Designing an antibody against a cyanobacterial XRE-family regulator

The target is an XRE-family transcriptional regulator from Cyanophyceae, or possibly one domain of it.

Target sequence: MDMLLERKPLIRWKLRELMARKRVSIRKLAELTGMHRNSINHLRDFDVLPQVGAETLEKLCRALQCTPSDLIEYIPEPEEEQI

The binder is an antibody Fv, starting from: VH: QVQLVQSGAEVKKPGSSVKVSCKASGGSIDDAEIGWVRQAPGQGLEWVGSVDALIGFTNYARKFQGRVTITADKSSNIAYMELTSLRFEDTAVYYCARPDDLGDSDDDDGNYNGFGVWGQGTTVTVSS VL: QSALTQPPSASGSPGQSVTISCTGTYNDVELIESVSWYQQHAGKVPKLMIFEASKRASGVPDRFSGSKSGNTASLTVSGLQAEDEADYYCSSYLGSSSTWVFGGGTKLTVL

Here is the predicted structure of the unmutated complex.
């Protein structure tokens, strides 16, 4: 069992904020993707990158008119830029 | 239209394991969450855990954490629940279930639909 | 203990109305916003009757109704009939733990 509660991922899952920014409800996203609303709810509630495949990412990107980079953000630990 | 058909009854000894299968027909096993709900004789319904293979989500009720594993196999269209270190108290009917497809529902953010499609149940008896 | 509390039994005569309560023990408004109700006859699988607190599942007679007020959801069965004798369970999704919870069940007897 991994320690899901306090792991601080460097990869963010941004579905919740993207849906808010695009004003897309759970009902609407379910209609556009053909996914069950419970699955959409679970995906929206993830802060950690979910184990979704290409098909699911394609559905989301098509429905939200976005790219995978709008859904996934790498946030590296700060380091000094001396270059 | 989707139906869930479960494997047959099991008689197990304490300390052993059981693996119950749940096959979807008329739909795919990853169309929605597959939940596992058990009912001991004369008792109420109790959620064991769920898997949503499409989105990589699995979770278990706290009391089963460490003893239960729930999986789904897209290629065979079967979900499984395995319960280990069986006790007499694990004697129950085990159901798999999934939410219905969305009906005409309002735009209710955050609402979760309950389980509208149920398997027939699998009786697991733990007996020495 | 379940996070959802139901009375263990309820009863009514044919034609009457009976209300079964489902109260959240965590006082979590989200817990009762989307309560589902299940009917289970003896020896049968559960059947979803109500979802989203007040919406009837397909094929459920309109004498079954759901409501909520405060920290309590209610299932009302009006025009009580003999076939309504069954166990009734409320259920909800607890967002804080990503888990489903069921109430302890209510045995409805038709007198």

The site centres on the target's helical stretch from Arg37 to Asp45 and the flanking loop residues His36 and Phe46. Binder residues are marked VH or VL, unmarked residues belong to the target, and numbering is sequential along each chain rather than by an antibody scheme. All structures and effects here come from computer modelling, not measurement. Each variant is built on, and compared with, the best design so far, called the parent.

1. What does VL Gly95→Arg do, at a CDR-L3 position with no steady target contact? Prediction: The mutation is predicted to strengthen binding, and this variant becomes the parent. The arginine forms a salt bridge with Asp45, probably helping because it supplies the reach and positive charge that glycine lacks. Elsewhere, VH Lys74 pairs with Glu55 and VL Tyr93 packs against His42.

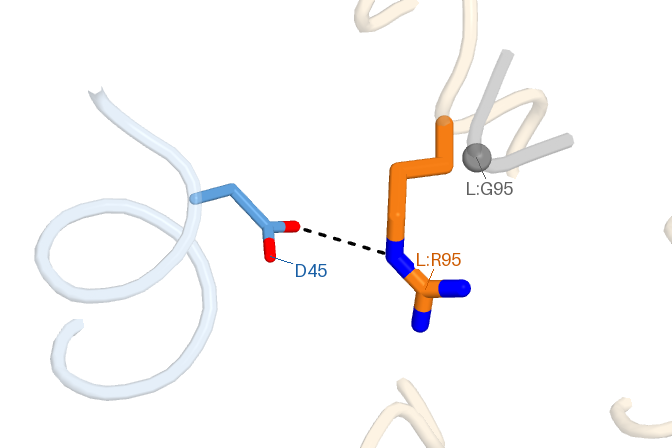
VL Gly95→Arg beside Asp45, with the old side chain in gray, the new one in orange and target residues in blue. These views use one predicted model apiece and draw its polar contacts as dashes; the text goes by what most predictions agree on, which may be fewer bonds.

2. What follows from VH Asp31→Ile, Gly56→Ala and Asp107→Ala, where the first two graze His36 and Gln51, respectively, and the third forms a salt bridge with Arg27? Prediction: The modelled interaction gets weaker, so the parent stays. VH Ala56 gains packing against Gln51, but VH Ala107 loses touch with the target. The lost charge pair may contribute, though the mutations are not tested separately.

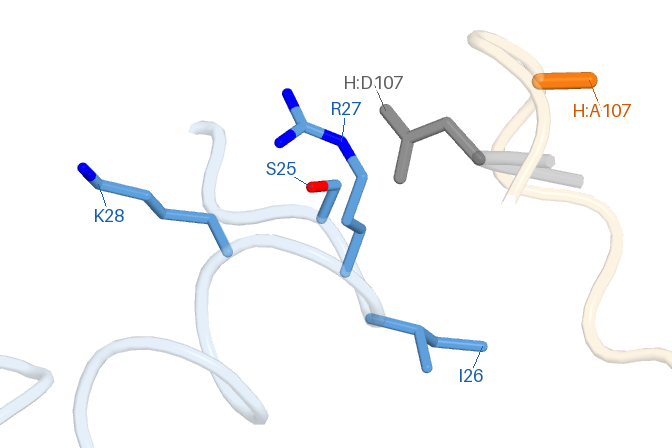
VH Asp107→Ala with Ser25, Ile26, Arg27 and Lys28.

3. How do VH Asp52→Leu, Asp100→Gly and Asp106→Val fare? The first aspartate hydrogen-bonds to Ser39, the second bonds to His36 through its backbone, and the third brushes Arg37. Prediction: Binding is predicted to weaken sharply, and no reliable pose emerges. Leucine cannot make the side-chain bond to Ser39, which is one possible cause.

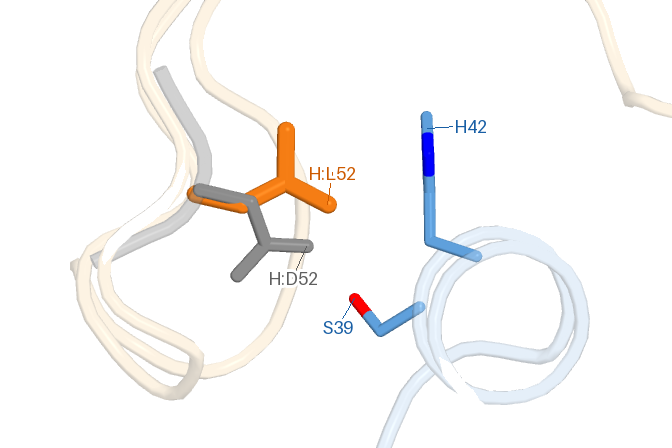
VH Asp52→Leu near Ser39 and His42.

4. What about VH Asn111→Leu with VL Leu94→Ala and Ser98→Arg? The asparagine's backbone bonds to Arg37 and Asn41, while neither VL residue has a steady contact. Prediction: This variant is predicted to bind more tightly, and all three mutations carry forward. VH Leu111 keeps both bonds, which need no particular side chain. VL Arg98 reaches the Asp45 backbone and packs against Phe46, and VH Glu33 gains a hydrogen bond to His42. These additions may outweigh a lost bond between VH Gly110 and Asn41.

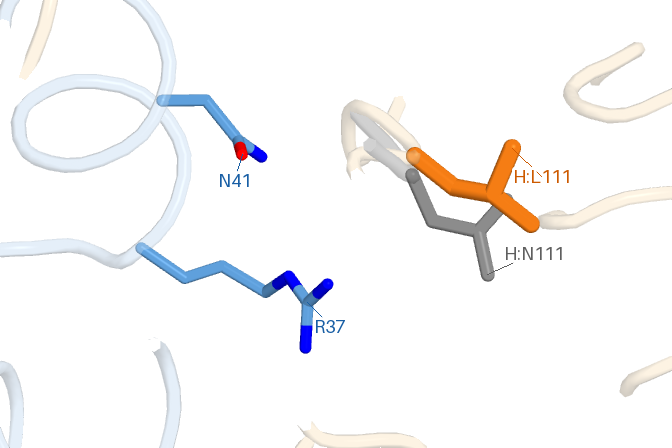
VH Asn111→Leu beside Arg37 and Asn41.

5. What is the effect of VH Glu33→Asn, Pro99→Thr and Tyr112→Asp? The glutamate bonds to His42 and the proline rests against His36; the tyrosine covers Asn38, Asn41 and His42, bonding to the last two and Asp45. Prediction: The set is expected to hurt badly, and its placement is uncertain. Replacing a broad ring with a small acid near Asp45 could both remove packing and add repulsion.

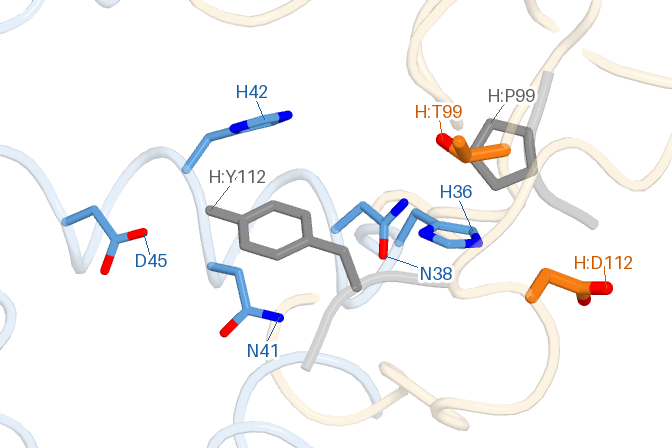
VH Tyr112→Asp and Pro99→Thr, overlaid on the parent's pose, with His36, Asn38, Asn41, His42 and Asp45.

6. How does the interface respond to VH Asp52→Lys and Tyr112→Thr plus VL Tyr93→Gln? These positions contact Ser39, the Asn38–Asp45 stretch and His42, respectively. Prediction: The modelled interaction gets far weaker, with no trustworthy pose. Removing two rings around His42 while reversing the charge beside Ser39 plausibly disrupts the centre of the site.

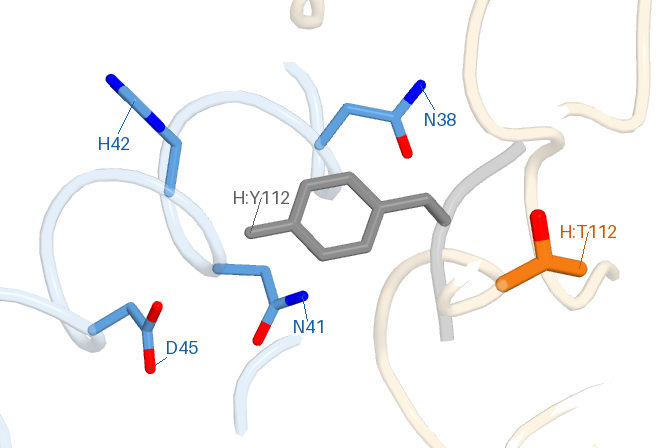
VH Tyr112→Thr with Asn38, Asn41, His42 and Asp45.

7. What happens with VH Gly110→Tyr, VL Arg95→Tyr and VL Trp100→Tyr? The glycine lightly touches Ile26, Arg37, Asn41 and Arg44, the arginine pairs with Asp45, and the tryptophan grazes Asn38. Prediction: Much weaker binding is predicted. The pose shifts, and although VH Tyr110 packs against Arg37, neither new VL tyrosine holds a contact. VH contacts with Ser39, His42 and Phe46 are also lost. The missing salt bridge and the added bulk at VH 110 are both plausible causes.

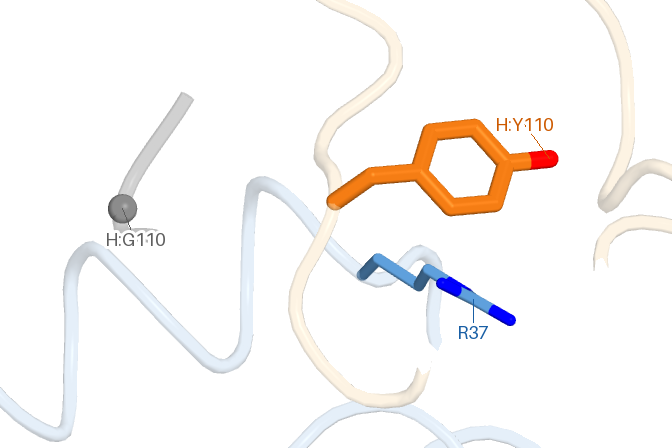
VH Gly110→Tyr near Arg37, with the parent overlaid on the variant's pose.

8. Where do VH Gly103→Ser, Asp107→Lys and Tyr112→Trp lead? The glycine has no steady contact, the aspartate now lies along Ser25–Arg27 without its earlier salt bridge, and the tyrosine covers Asn38, Asn41 and His42. Prediction: The combination is expected to help, and it becomes the parent. VH Trp112 packs against the same three residues without tyrosine's hydrogen bonds, while VH Ser103 and Lys107 make no steady contact. VH Gly110 and VL Arg95 both gain bonds to Asn41. The larger ring may cover this surface better, though its share is not isolated.

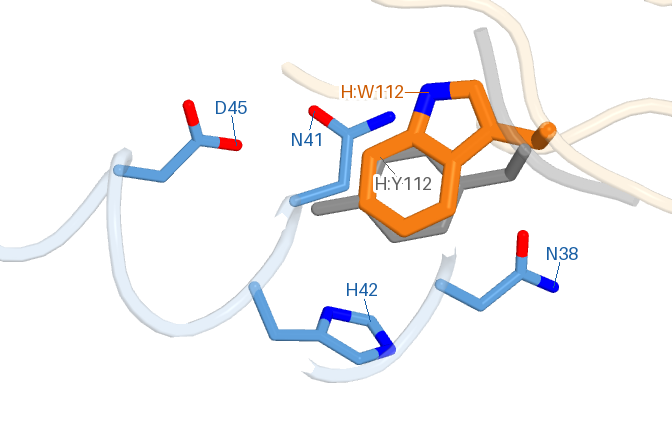
VH Tyr112→Trp with Asn38, Asn41, His42 and Asp45.

9. What comes of VH Pro99→Asn, Asp101→Met and Asp109→Ser? The first two touch His36, the second only lightly; the third packs against Ser25 and Ile26 and bonds to the backbone of Ile26 and Arg27. Prediction: They are predicted to weaken binding greatly, leaving the pose unresolved. Proline may shape CDR-H3, and serine may be too short to replace aspartate's hold on the target backbone.

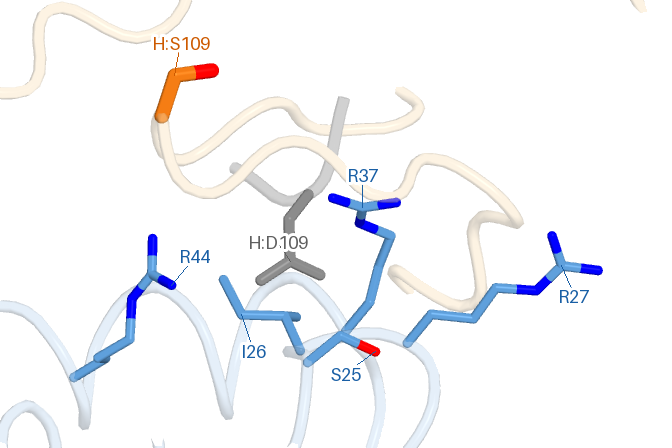
VH Asp109→Ser, overlaid on the parent's pose, with Ser25, Ile26, Arg27, Arg37 and Arg44.

10. How do VH Asp106→Gln, Trp112→Leu and Asn113→Leu compare with the parent? The aspartate skims Arg27, the tryptophan covers Asn38, Asn41 and His42, and the asparagine packs against His36 and Arg37, its backbone bonding to Asn38. Prediction: The variant is predicted to bind more weakly. VH Leu112 keeps the same neighbours but offers less surface than a ring, and VH Leu113 loses His36. Either could account for the drop.

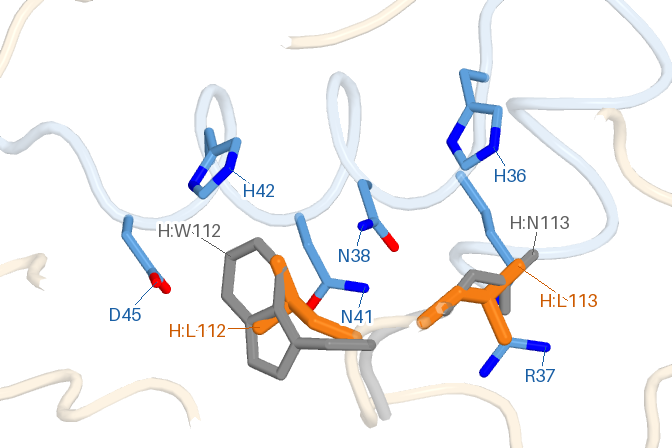
VH Trp112→Leu and Asn113→Leu with His36, Arg37, Asn38, Asn41, His42 and Asp45.

11. What about VH Ile55→Gln, Asp100→His and Asp109→Pro? The isoleucine sits against Ser39, His42 and Leu43, while the aspartates bond to His36 and the Ile26–Arg27 backbone, respectively. Prediction: The modelled interaction weakens greatly, and no dependable pose is found. Glutamine may fit the partly nonpolar patch poorly, and proline has no side-chain group to replace aspartate's bonds.

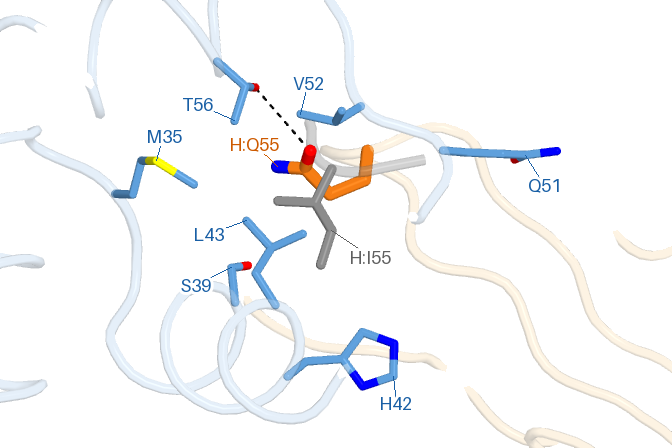
VH Ile55→Gln with Met35, Ser39, His42, Leu43, Gln51, Val52 and Thr56.

12. What do VH Asp100→Glu, VH Ser105→Gly and VL Arg95→Phe bring? The aspartate's backbone bonds to His36, the serine grazes Arg27 and Arg37, and the arginine engages Asn41 and Asp45. Prediction: They are expected to hurt considerably. VH Glu100 keeps its backbone bond and VH Gly105 loses contact, while VL Phe95 only brushes Asp45. An uncharged ring cannot form the salt bridge, a likely contributor given the first variant.

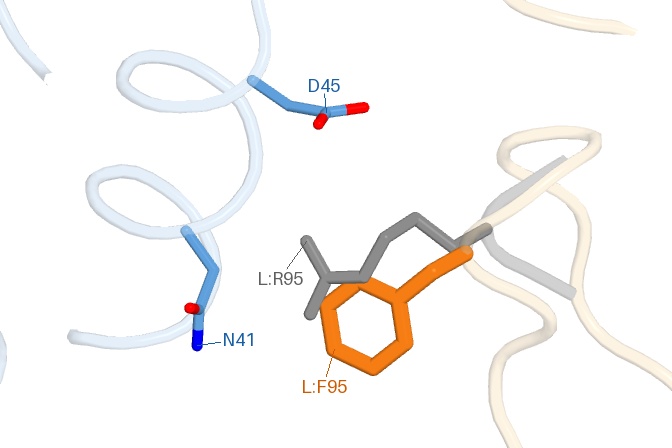
VL Arg95→Phe beside Asn41 and Asp45.

13. What results from VH Glu33→Thr, Leu111→Tyr and Asn113→Gln? The glutamate bonds to His42, and the other two use their backbones to hold Arg37, Asn38 and Asn41. Prediction: Binding is predicted to be far weaker, with the arrangement in doubt. Threonine may fall short of His42, and larger side chains could displace the CDR-H3 backbone.

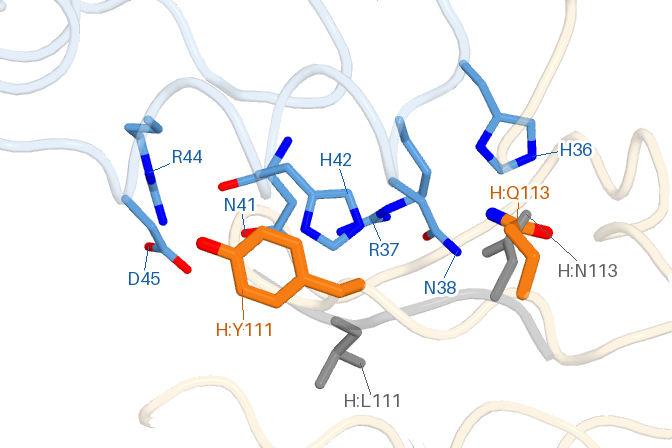
VH Leu111→Tyr and Asn113→Gln, overlaid on the parent's pose, with His36, Arg37, Asn38, Asn41, His42, Arg44 and Asp45.

14. How do VH Ile55→Met, Asp100→Phe and Asp106→Asn play out? They replace, in order, residues packing on the Ser39, His42 and Leu43 patch, bonding to His36, and skimming Arg27. Prediction: The modelled interaction gets much weaker. VH Met55 and Phe100 keep their predecessors' contacts, but VH Asn106 drifts away, and the bonds from VH Leu54 to Thr56 and VL Tyr93 to His42 disappear. The contacts do not reveal which mutation is responsible.

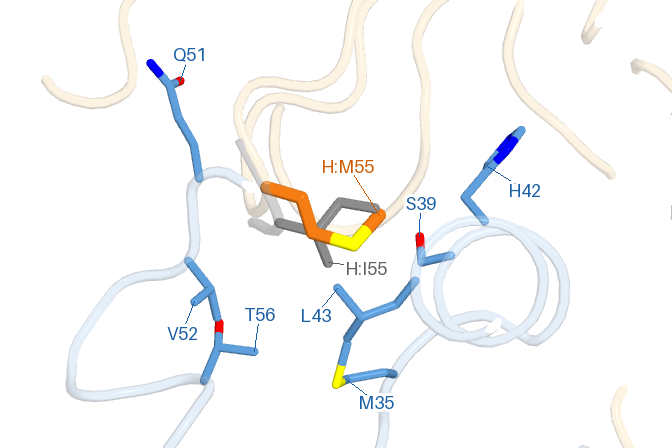
VH Ile55→Met with Met35, Ser39, His42, Leu43, Gln51, Val52 and Thr56.

15. What follows from VH Leu54→Phe, VH Ser105→Phe and VL Tyr93→His? The leucine touches Met35 and bonds to Thr56 through its backbone, the serine grazes Arg27 and Arg37, and the tyrosine both packs against and bonds to His42. Prediction: The set is predicted to weaken binding markedly. VH Phe54 adds packing with Thr56 and Lys59, and VH Phe105 with both arginines. However, VL His93 loses the His42 bond, and VH Gly110 and VL Arg95 lose theirs to Asn41. Extra peripheral packing apparently cannot offset these central losses.

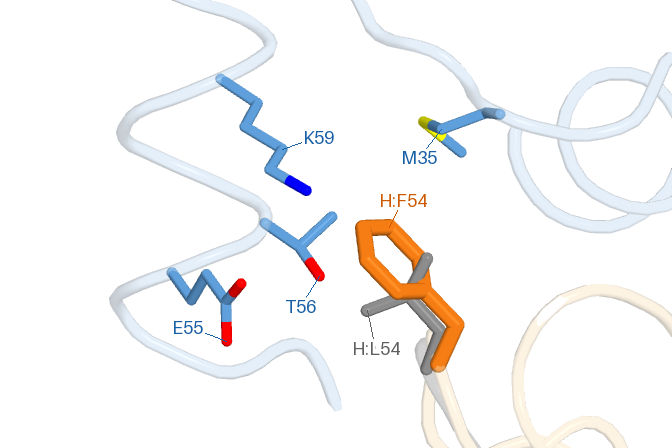
VH Leu54→Phe with Met35, Glu55, Thr56 and Lys59.

16. What is the effect of VH Ala32→Thr, VH Asp101→Glu and VL Arg98→Ala? The alanine packs against His36, the aspartate grazes it, and the arginine now only brushes Asp45 and Phe46. Prediction: This variant is expected to bind more weakly. VH Thr32 adds a hydrogen bond to His36, but VL Ala98 makes no steady contact and VH Gly110 releases Asn41. Less positive charge near Asp45 may play a part.

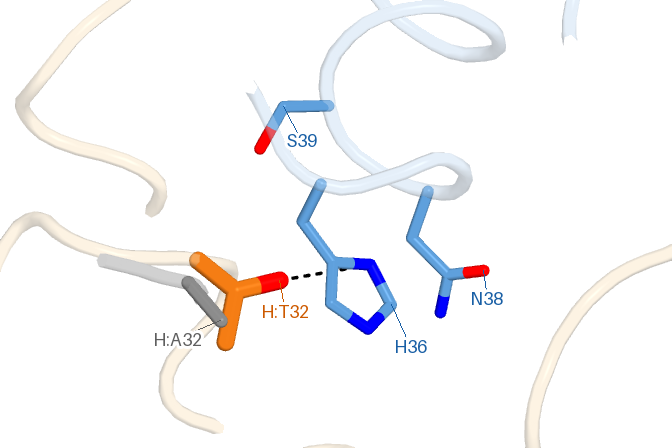
VH Ala32→Thr with His36, Asn38 and Ser39.

17. What does VH Pro99→Val do alone, where proline packs against His36? Prediction: It is predicted to weaken binding severely. Valine leaves His36 and only grazes Asn38, while VH Gly110 loses its Asn41 bond and VH Asn113 its Arg37 packing. These distant effects suggest that proline's rigid ring organizes CDR-H3, consistent with the variants carrying threonine or asparagine here.

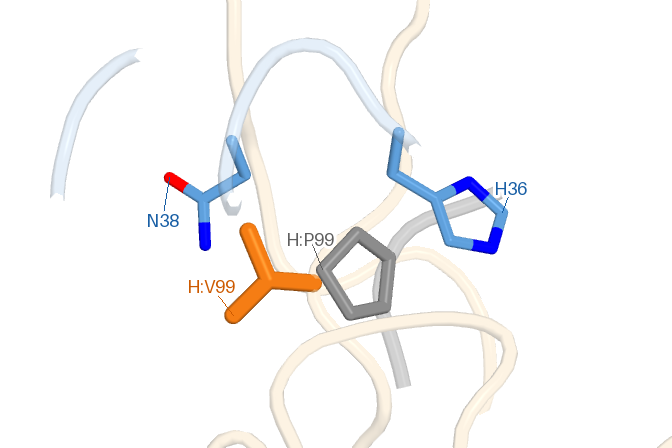
VH Pro99→Val near His36 and Asn38.

18. How do VH Phe57→Arg, Gly110→Ile and Leu111→Tyr fare? The phenylalanine packs against His42 and Phe46, the glycine's backbone bonds to Asn41, and the leucine's to Arg37 and Asn41. Prediction: Far weaker binding is expected, and the model settles on no convincing pose. Lost aromatic packing and crowding of CDR-H3 are both possible explanations.

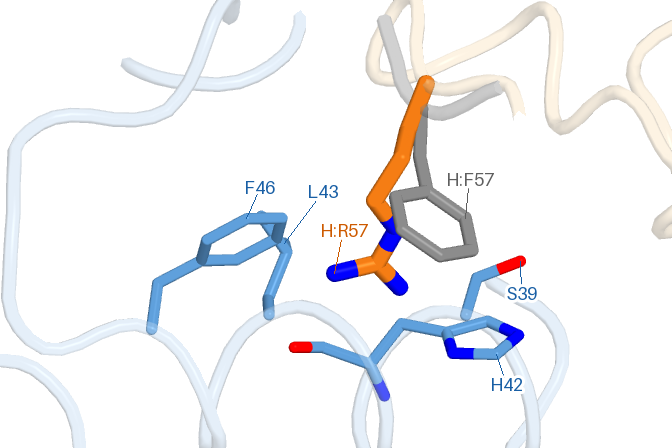
VH Phe57→Arg, overlaid on the parent's pose, with Ser39, His42, Leu43 and Phe46.

The best design is variant 8, carrying VH Gly103→Ser, Asp107→Lys, Asn111→Leu and Tyr112→Trp, with VL Leu94→Ala, Gly95→Arg and Ser98→Arg. It is predicted to bind far more tightly than the starting antibody, although confidence in its interface is only moderate.

Its sequence is: VH: QVQLVQSGAEVKKPGSSVKVSCKASGGSIDDAEIGWVRQAPGQGLEWVGSVDALIGFTNYARKFQGRVTITADKSSNIAYMELTSLRFEDTAVYYCARPDDLSDSDKDDGLWNGFGVWGQGTTVTVSS VL: QSALTQPPSASGSPGQSVTISCTGTYNDVELIESVSWYQQHAGKVPKLMIFEASKRASGVPDRFSGSKSGNTASLTVSGLQAEDEADYYCSSYARSSRTWVFGGGTKLTVL

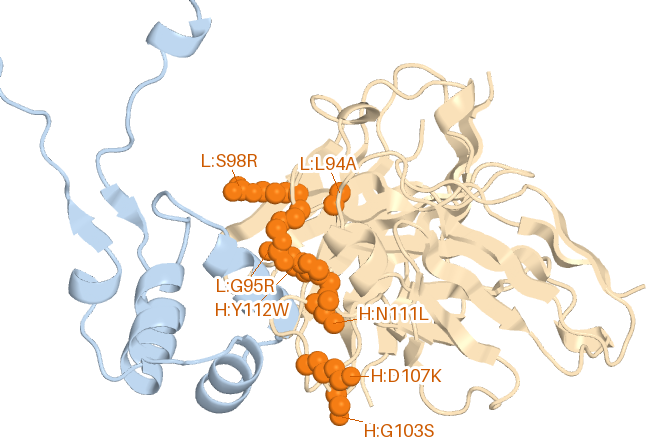
The whole final complex, with the target pale blue, the binder pale orange and side chains that differ from the start as orange spheres.

What does this target want from a binder? The clearest preferences in the predictions, each supported by a single mutation, are arginine at VL 95 to pair with Asp45 and proline at VH 99 beside His36.

With less certainty, because the mutations come in groups, the predictions favor a large aromatic at VH 112 over Asn38, Asn41 and His42. They also favor keeping VH Ile55, VH Phe57 and VL Tyr93 packed around His42, and the acids VH Glu33, Asp52 and Asp109 bonded to His42, Ser39 and the Ile26–Arg27 backbone, respectively. VH Asp100, Gly110, Leu111 and Asn113 hold the target through their backbones, so preserving the loop's shape appears important.

The predictions argue against small or nonaromatic residues at VH 112, uncharged rings at VL 95, bulk at VH 110, and trading central hydrogen bonds for extra contacts at the rim.